# Mutating an antibody against a Bacteroidota protein-tyrosine-phosphatase

A phenylalanine just ahead of an acidic C-terminal tail marks the site studied here on a protein-tyrosine-phosphatase from Bacteroidota. The binder is an antibody Fv. All structures and outcomes are computed, and none has been tested by experiment.

Target sequence: MIKVLFVCSKNKWRSRTAETIFKNTAGLHVRSAGTERSAQIRLTQKLIEWAEVIFVMENKHKTRIQKTFRAALENQELVVLDIPDLYPYMDEALIKLLEDSVAYYFEEE

Starting design: VH: QVQLVQSGAEVKKPGSSVKVSCEASGVPVYTTTVSWVRQAPGQGLEWMGGIFAFRDTTNYAQKFQGRVTITADGLTSTVYMELSRLRSEDTAVYFCARGGSRLQKDKRGLDIWGQGTMVTVSA VL: DIQMTQSPSSLSASVGDRVTITCRASQSVGNKLNWYQQKPGKAPSLLIFSASNLRSGVPSRFSGSGSGTDFTLTISSLQPEDFATYYCQQKIDGLSTFGQGTKVEIK

That phenylalanine is F106. Target residues have no prefix, while antibody residues carry H: for the heavy chain or L: for the light chain, numbered sequentially along each. Every step mutates the reference, the best design so far, and is compared with it.

## Step 1: L:K91->T

Problem: What happens when L:K91->T puts a short, neutral side chain in CDR-L3?

Solution: Predicted binding is weaker, so the lysine stays. L:K91 forms a salt bridge with E108, whereas threonine only grazes E109. A new salt bridge between H:R102 and E107 apparently fails to make up the loss.

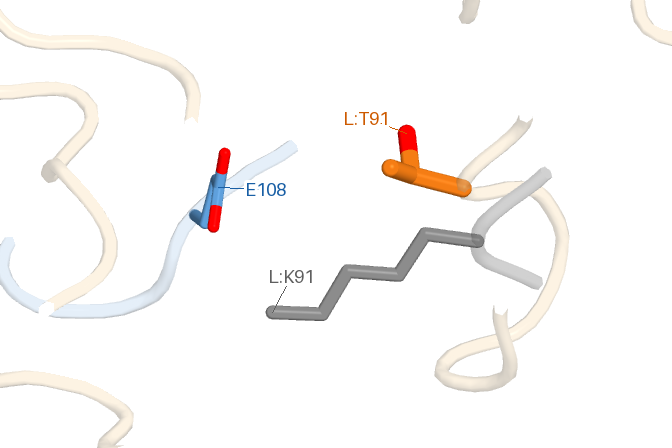
L:K91->T beside E108, with the old side chain in gray, the new one in orange and target residues in blue. Only one of the repeated predictions is pictured each time, with dashes for its possible hydrogen bonds; some don't hold up in repeat predictions, and the text doesn't count them.

## Step 2: H:R102->H

Problem: How does H:R102->H, a change from arginine to histidine in CDR-H3, fare?

Solution: The mutation is computed to be unfavorable and is dropped. H:R102 lies against Y104, Y105 and E109 and hydrogen-bonds to the backbone of Y104 and E107, while its own backbone pairs with Y105 and E107. The variant cannot be placed reliably, but a shorter, mostly neutral histidine probably cannot maintain this network.

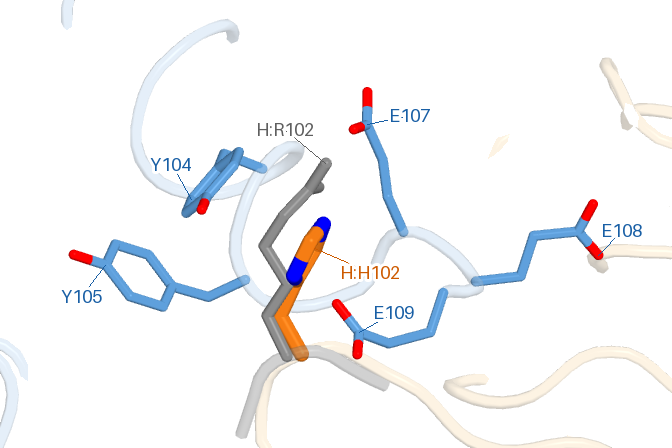
H:R102->H with target residues Y104, Y105, E107, E108 and E109.

## Step 3: H:R55->I

Problem: What does H:R55->I do by trading a charge for a branched hydrocarbon in CDR-H2?

Solution: Predicted affinity falls sharply, and the arginine is retained. H:R55 makes a salt bridge with D100 and rests on A103. The variant's binding geometry is uncertain, but isoleucine cannot pair with a carboxylate, which is a likely cause.

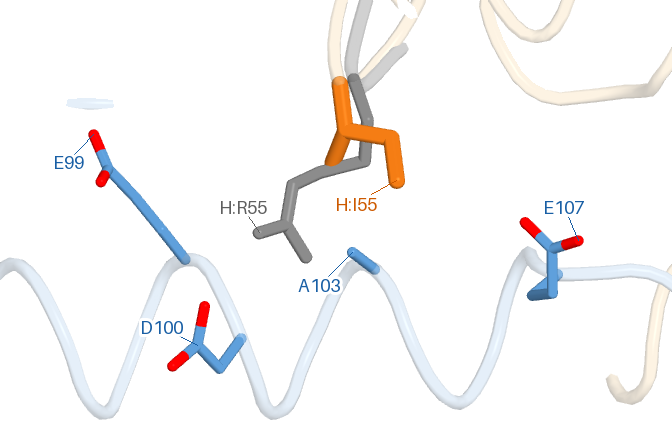
H:R55->I near E99, D100, A103 and E107.

## Step 4: H:L103->D

Problem: What follows when H:L103->D brings an acid into CDR-H3?

Solution: The predicted effect is strongly negative, leaving the reference unchanged. H:L103 nestles among V53, Y105 and F106 and shares a backbone hydrogen bond with Y105. No dependable arrangement emerges for aspartate, whose charge would presumably be costly to bury in this hydrophobic patch.

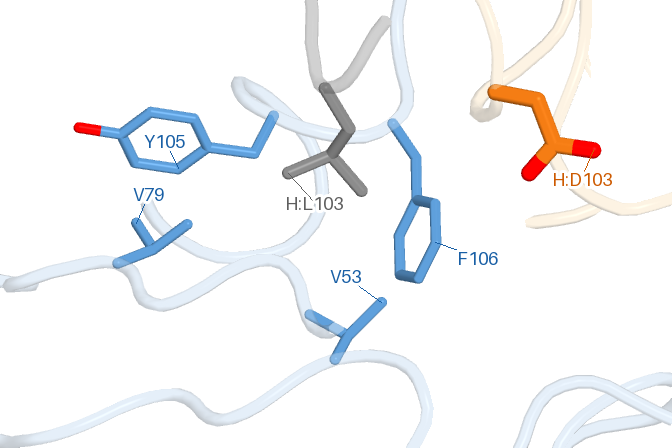
H:L103->D laid onto the reference's pose, with V53, V79, Y105 and F106.

## Step 5: H:L103->F

Problem: How does an aromatic ring at the same position, H:L103->F, compare?

Solution: It is inferior by the score, though less so than aspartate, and is not kept. Phenylalanine preserves the hydrophobic character that leucine presents to V53, Y105 and F106, yet its placement is unresolved. Size and shape therefore seem to matter too.

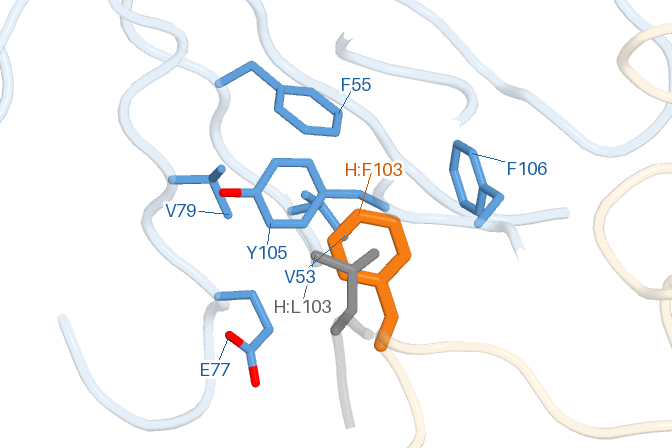
H:L103->F among V53, F55, E77, V79, Y105 and F106.

## Step 6: H:L103->P

Problem: And what of proline there, H:L103->P?

Solution: Predicted binding is much weaker, so leucine remains. The modelled complex is too uncertain to read contacts from. Proline lacks an amide hydrogen and constrains the loop, so it may disrupt both the backbone pairing with Y105 and the hydrophobic fit.

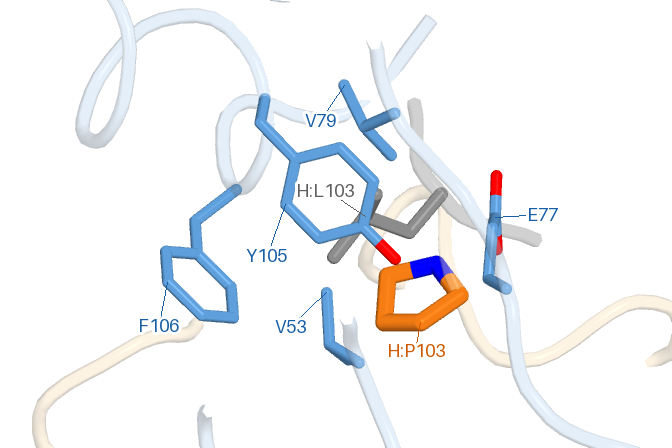
H:L103->P with V53, E77, V79, Y105 and F106.

## Step 7: H:F52->R

Problem: What is the effect of H:F52->R, which swaps a ring for a positive charge in CDR-H2?

Solution: It is computed to be highly unfavorable and is discarded. H:F52 leans on F106 and E107, while the arginine variant has no trustworthy placement. Even beside a glutamate, covering F106 with a ring appears more valuable than offering an opposite charge.

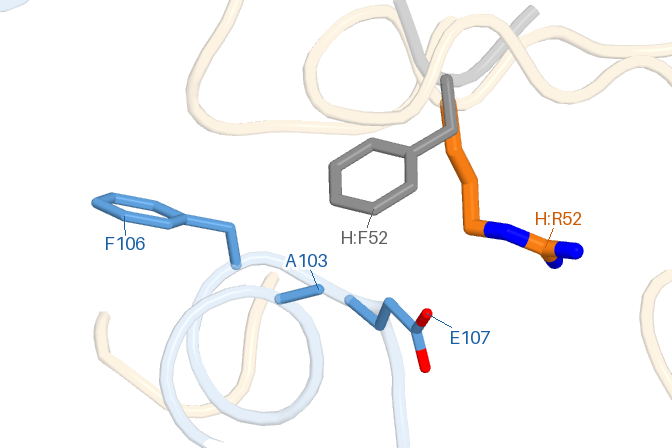
H:F52->R next to A103, F106 and E107.

## Step 8: H:P28->R

Problem: How does the design respond to H:P28->R in CDR-H1?

Solution: Predicted affinity falls steeply, and the proline stays. H:P28 touches the hydrophobic I2, and the prediction does not settle where the variant sits. A long, charged side chain may suit that spot poorly, or the loop may need proline's rigidity.

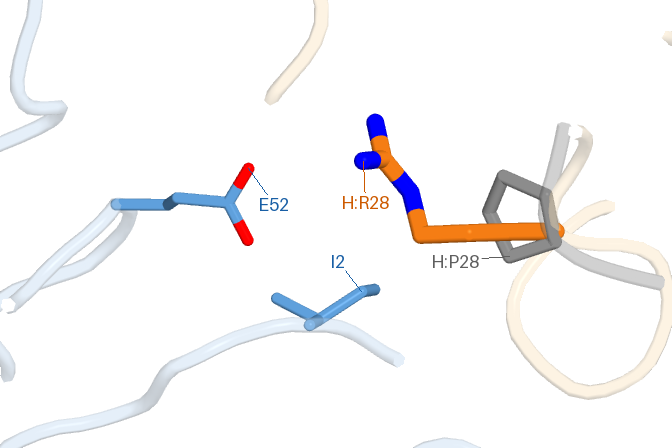
H:P28->R with target residues I2 and E52.

## Step 9: H:T31->I

Problem: What happens when H:T31->I makes a CDR-H1 side chain larger and less polar?

Solution: Predicted binding is stronger, and this variant becomes the reference. Isoleucine meets I2, L28 and F106 just as threonine does, but plausibly matches their nonpolar surfaces better. Elsewhere, H:T33 now touches E108 and hydrogen-bonds to its backbone, and H:F52 reaches A103. Meanwhile, H:F54 leaves F106 and H:G109 loses its backbone hydrogen bond to E108.

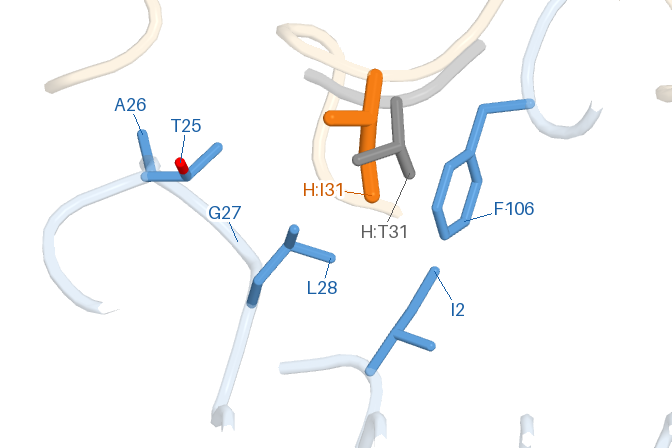
H:T31->I among I2, T25, A26, G27, L28 and F106.

## Step 10: H:I31->E

Problem: How does glutamate fare at that position, as H:I31->E?

Solution: The predicted effect is negative, so H:I31 is carried forward. Glutamate keeps the same neighbors and adds G27, but probably pays for putting a charge among nonpolar groups. Although H:F54 regains F106, the H:T33 hydrogen bond disappears, as do the contacts of H:Y30 with T25 and H:L103 with F55.

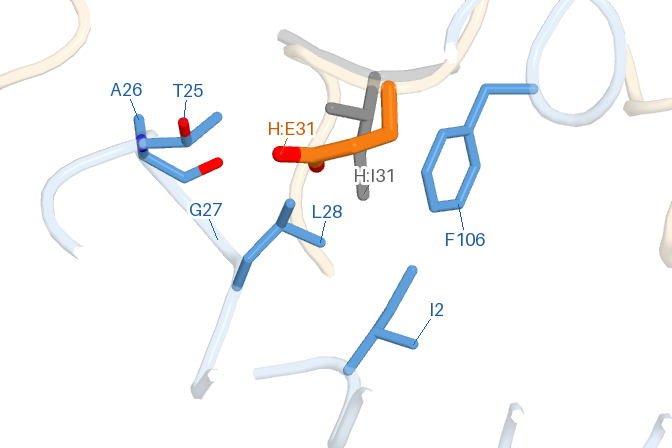
H:I31->E with I2, T25, A26, G27, L28 and F106.

## Step 11: L:K32->R

Problem: What does L:K32->R, an exchange of basic residues in CDR-L1, do?

Solution: Predicted affinity is about the same, and the reference keeps lysine. L:K32 forms a salt bridge with E109, whereas arginine finds no lasting partner on the target. This bridge to the final, probably mobile residue seems to contribute little.

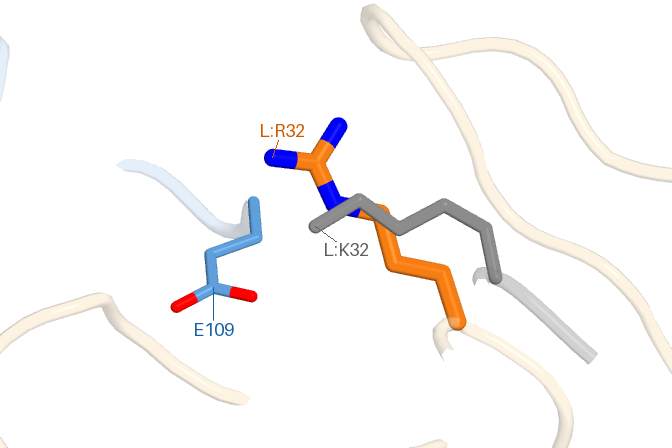
L:K32->R beside E109.

## Step 12: H:R108->H

Problem: What comes of H:R108->H in CDR-H3?

Solution: The predicted effect is roughly neutral, and the mutation is not adopted. Histidine still lies against E109 but lacks arginine's salt bridge to it. Again, an individual charge pair with E109 looks dispensable.

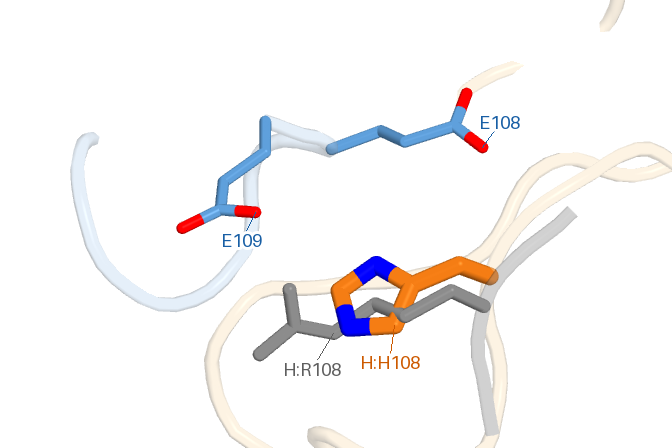
H:R108->H near target residues E108 and E109.

## Step 13: H:S101->D

Problem: How does H:S101->D, replacing a hydroxyl with a carboxylate in CDR-H3, turn out?

Solution: The variant is far inferior by the score, so serine stays. H:S101 sits against F106, and the aspartate variant cannot be positioned with confidence. A larger, negative group may crowd the ring and repel the nearby E107 and E108.

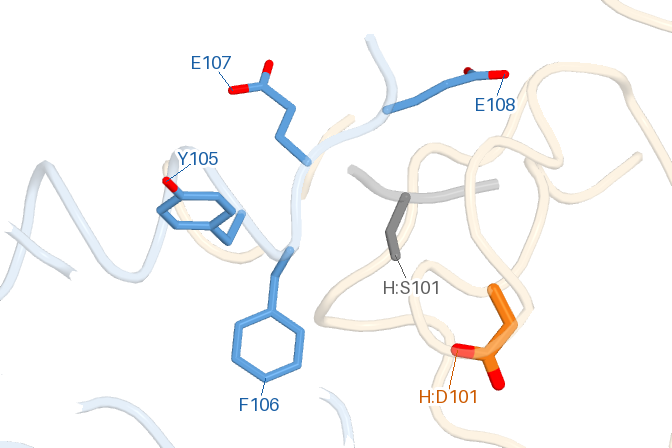
H:S101->D laid onto the reference's pose, with Y105, F106, E107 and E108.

## Step 14: H:Q104->N

Problem: What follows when H:Q104->N shortens an amide side chain in CDR-H3?

Solution: The mutation is computed to be favorable and joins the reference. Glutamine has no persistent target contact, whereas the backbone of H:N104 hydrogen-bonds to E77. H:G100 also gains a backbone hydrogen bond to E108, though H:I31 parts from I2, H:F52 from A103 and H:L103 from F55. Since the new bonds use the antibody's main chain, the benefit may come from loop shape.

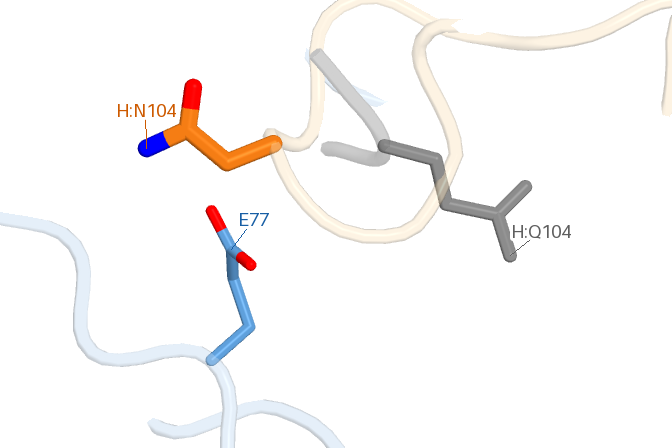
H:Q104->N beside E77.

## Step 15: H:Y30->I

Problem: How does H:Y30->I, from aromatic to aliphatic in CDR-H1, compare?

Solution: Predicted binding is weaker, and tyrosine is retained. H:Y30 covers T25 and A26, while isoleucine merely brushes A26, suggesting that the ring's reach matters. H:G100 and H:N104 also lose their backbone hydrogen bonds. New contacts of H:I31 with I2, H:F52 with A103 and H:F54 with V102 apparently do not compensate.

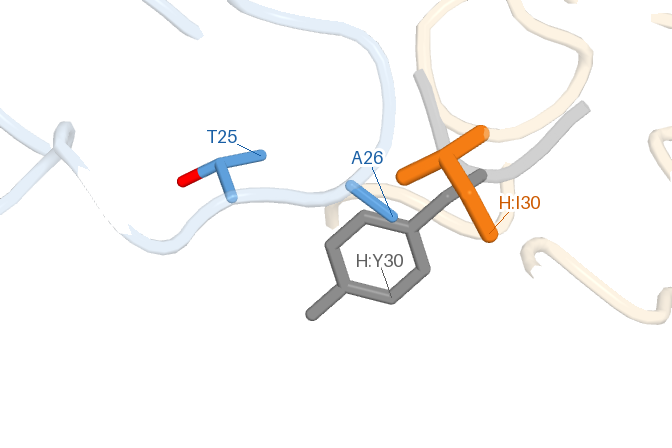
H:Y30->I with T25 and A26.

## Step 16: H:D106->R

Problem: What is the effect of reversing a CDR-H3 charge with H:D106->R?

Solution: Predicted affinity rises, making this variant the reference. Aspartate has no stable partner on the target, but arginine reaches I2 and forms a salt bridge with E52. Its length and charge probably both help. In addition, H:K105 meets N75, H:F52 returns to A103 and H:L103 returns to F55.

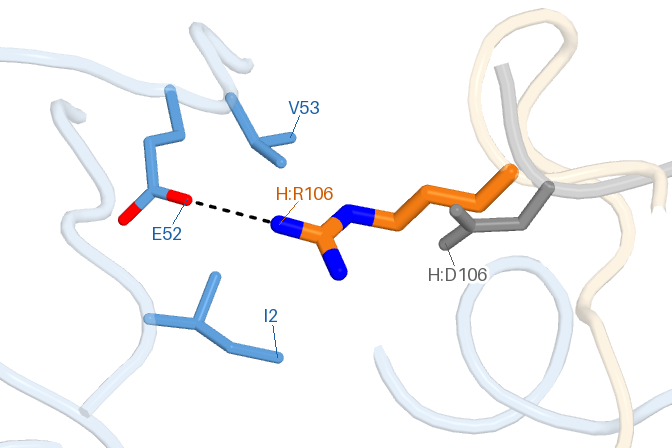
H:D106->R near I2, E52 and V53.

## H:T31->I, H:Q104->N and H:D106->R together

The best design carries these three mutations. Its predicted binding is much stronger than that of the starting design, and its interface is modelled with confidence.

Final design: VH: QVQLVQSGAEVKKPGSSVKVSCEASGVPVYITTVSWVRQAPGQGLEWMGGIFAFRDTTNYAQKFQGRVTITADGLTSTVYMELSRLRSEDTAVYFCARGGSRLNKRKRGLDIWGQGTMVTVSA VL: DIQMTQSPSSLSASVGDRVTITCRASQSVGNKLNWYQQKPGKAPSLLIFSASNLRSGVPSRFSGSGSGTDFTLTISSLQPEDFATYYCQQKIDGLSTFGQGTKVEIK

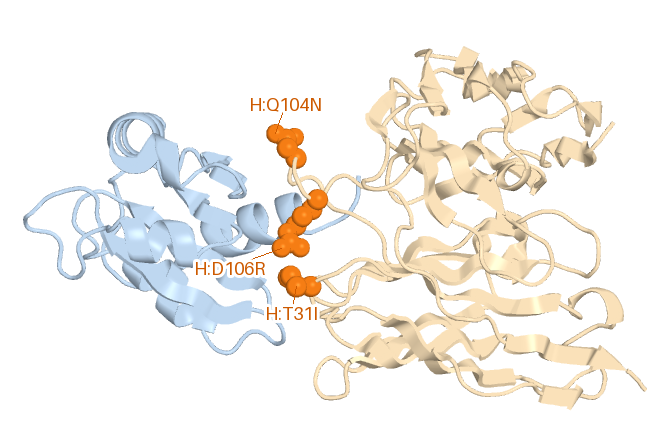
The final complex, with the target in pale blue, the antibody in pale orange and the side chains that differ from the start as orange spheres.

## What does this target want from a binder?

The predictions favor nonpolar cover for F106 and its neighbors, with leucine at H:103, phenylalanine at H:52 and isoleucine at H:31. They also prefer a small, neutral H:S101 beside the target's ring, H:P28 against I2 and the broad H:Y30 over T25 and A26.

Around that core, they favor long, basic side chains: H:R55 for D100, L:K91 for E108, H:R106 for E52 and H:R102 along the target backbone from Y104 to E107. Asparagine is preferred to glutamine at H:104, perhaps because it helps the loop's backbone meet E77. Individual salt bridges to E109 seem optional.

The changes to avoid, by these predictions, are charges of either sign on the hydrophobic contacts, phenylalanine or proline at H:103, and shorter replacements for H:R55, H:R102 or L:K91. Positive charge appears useful where it can reach an acid without displacing a nonpolar contact.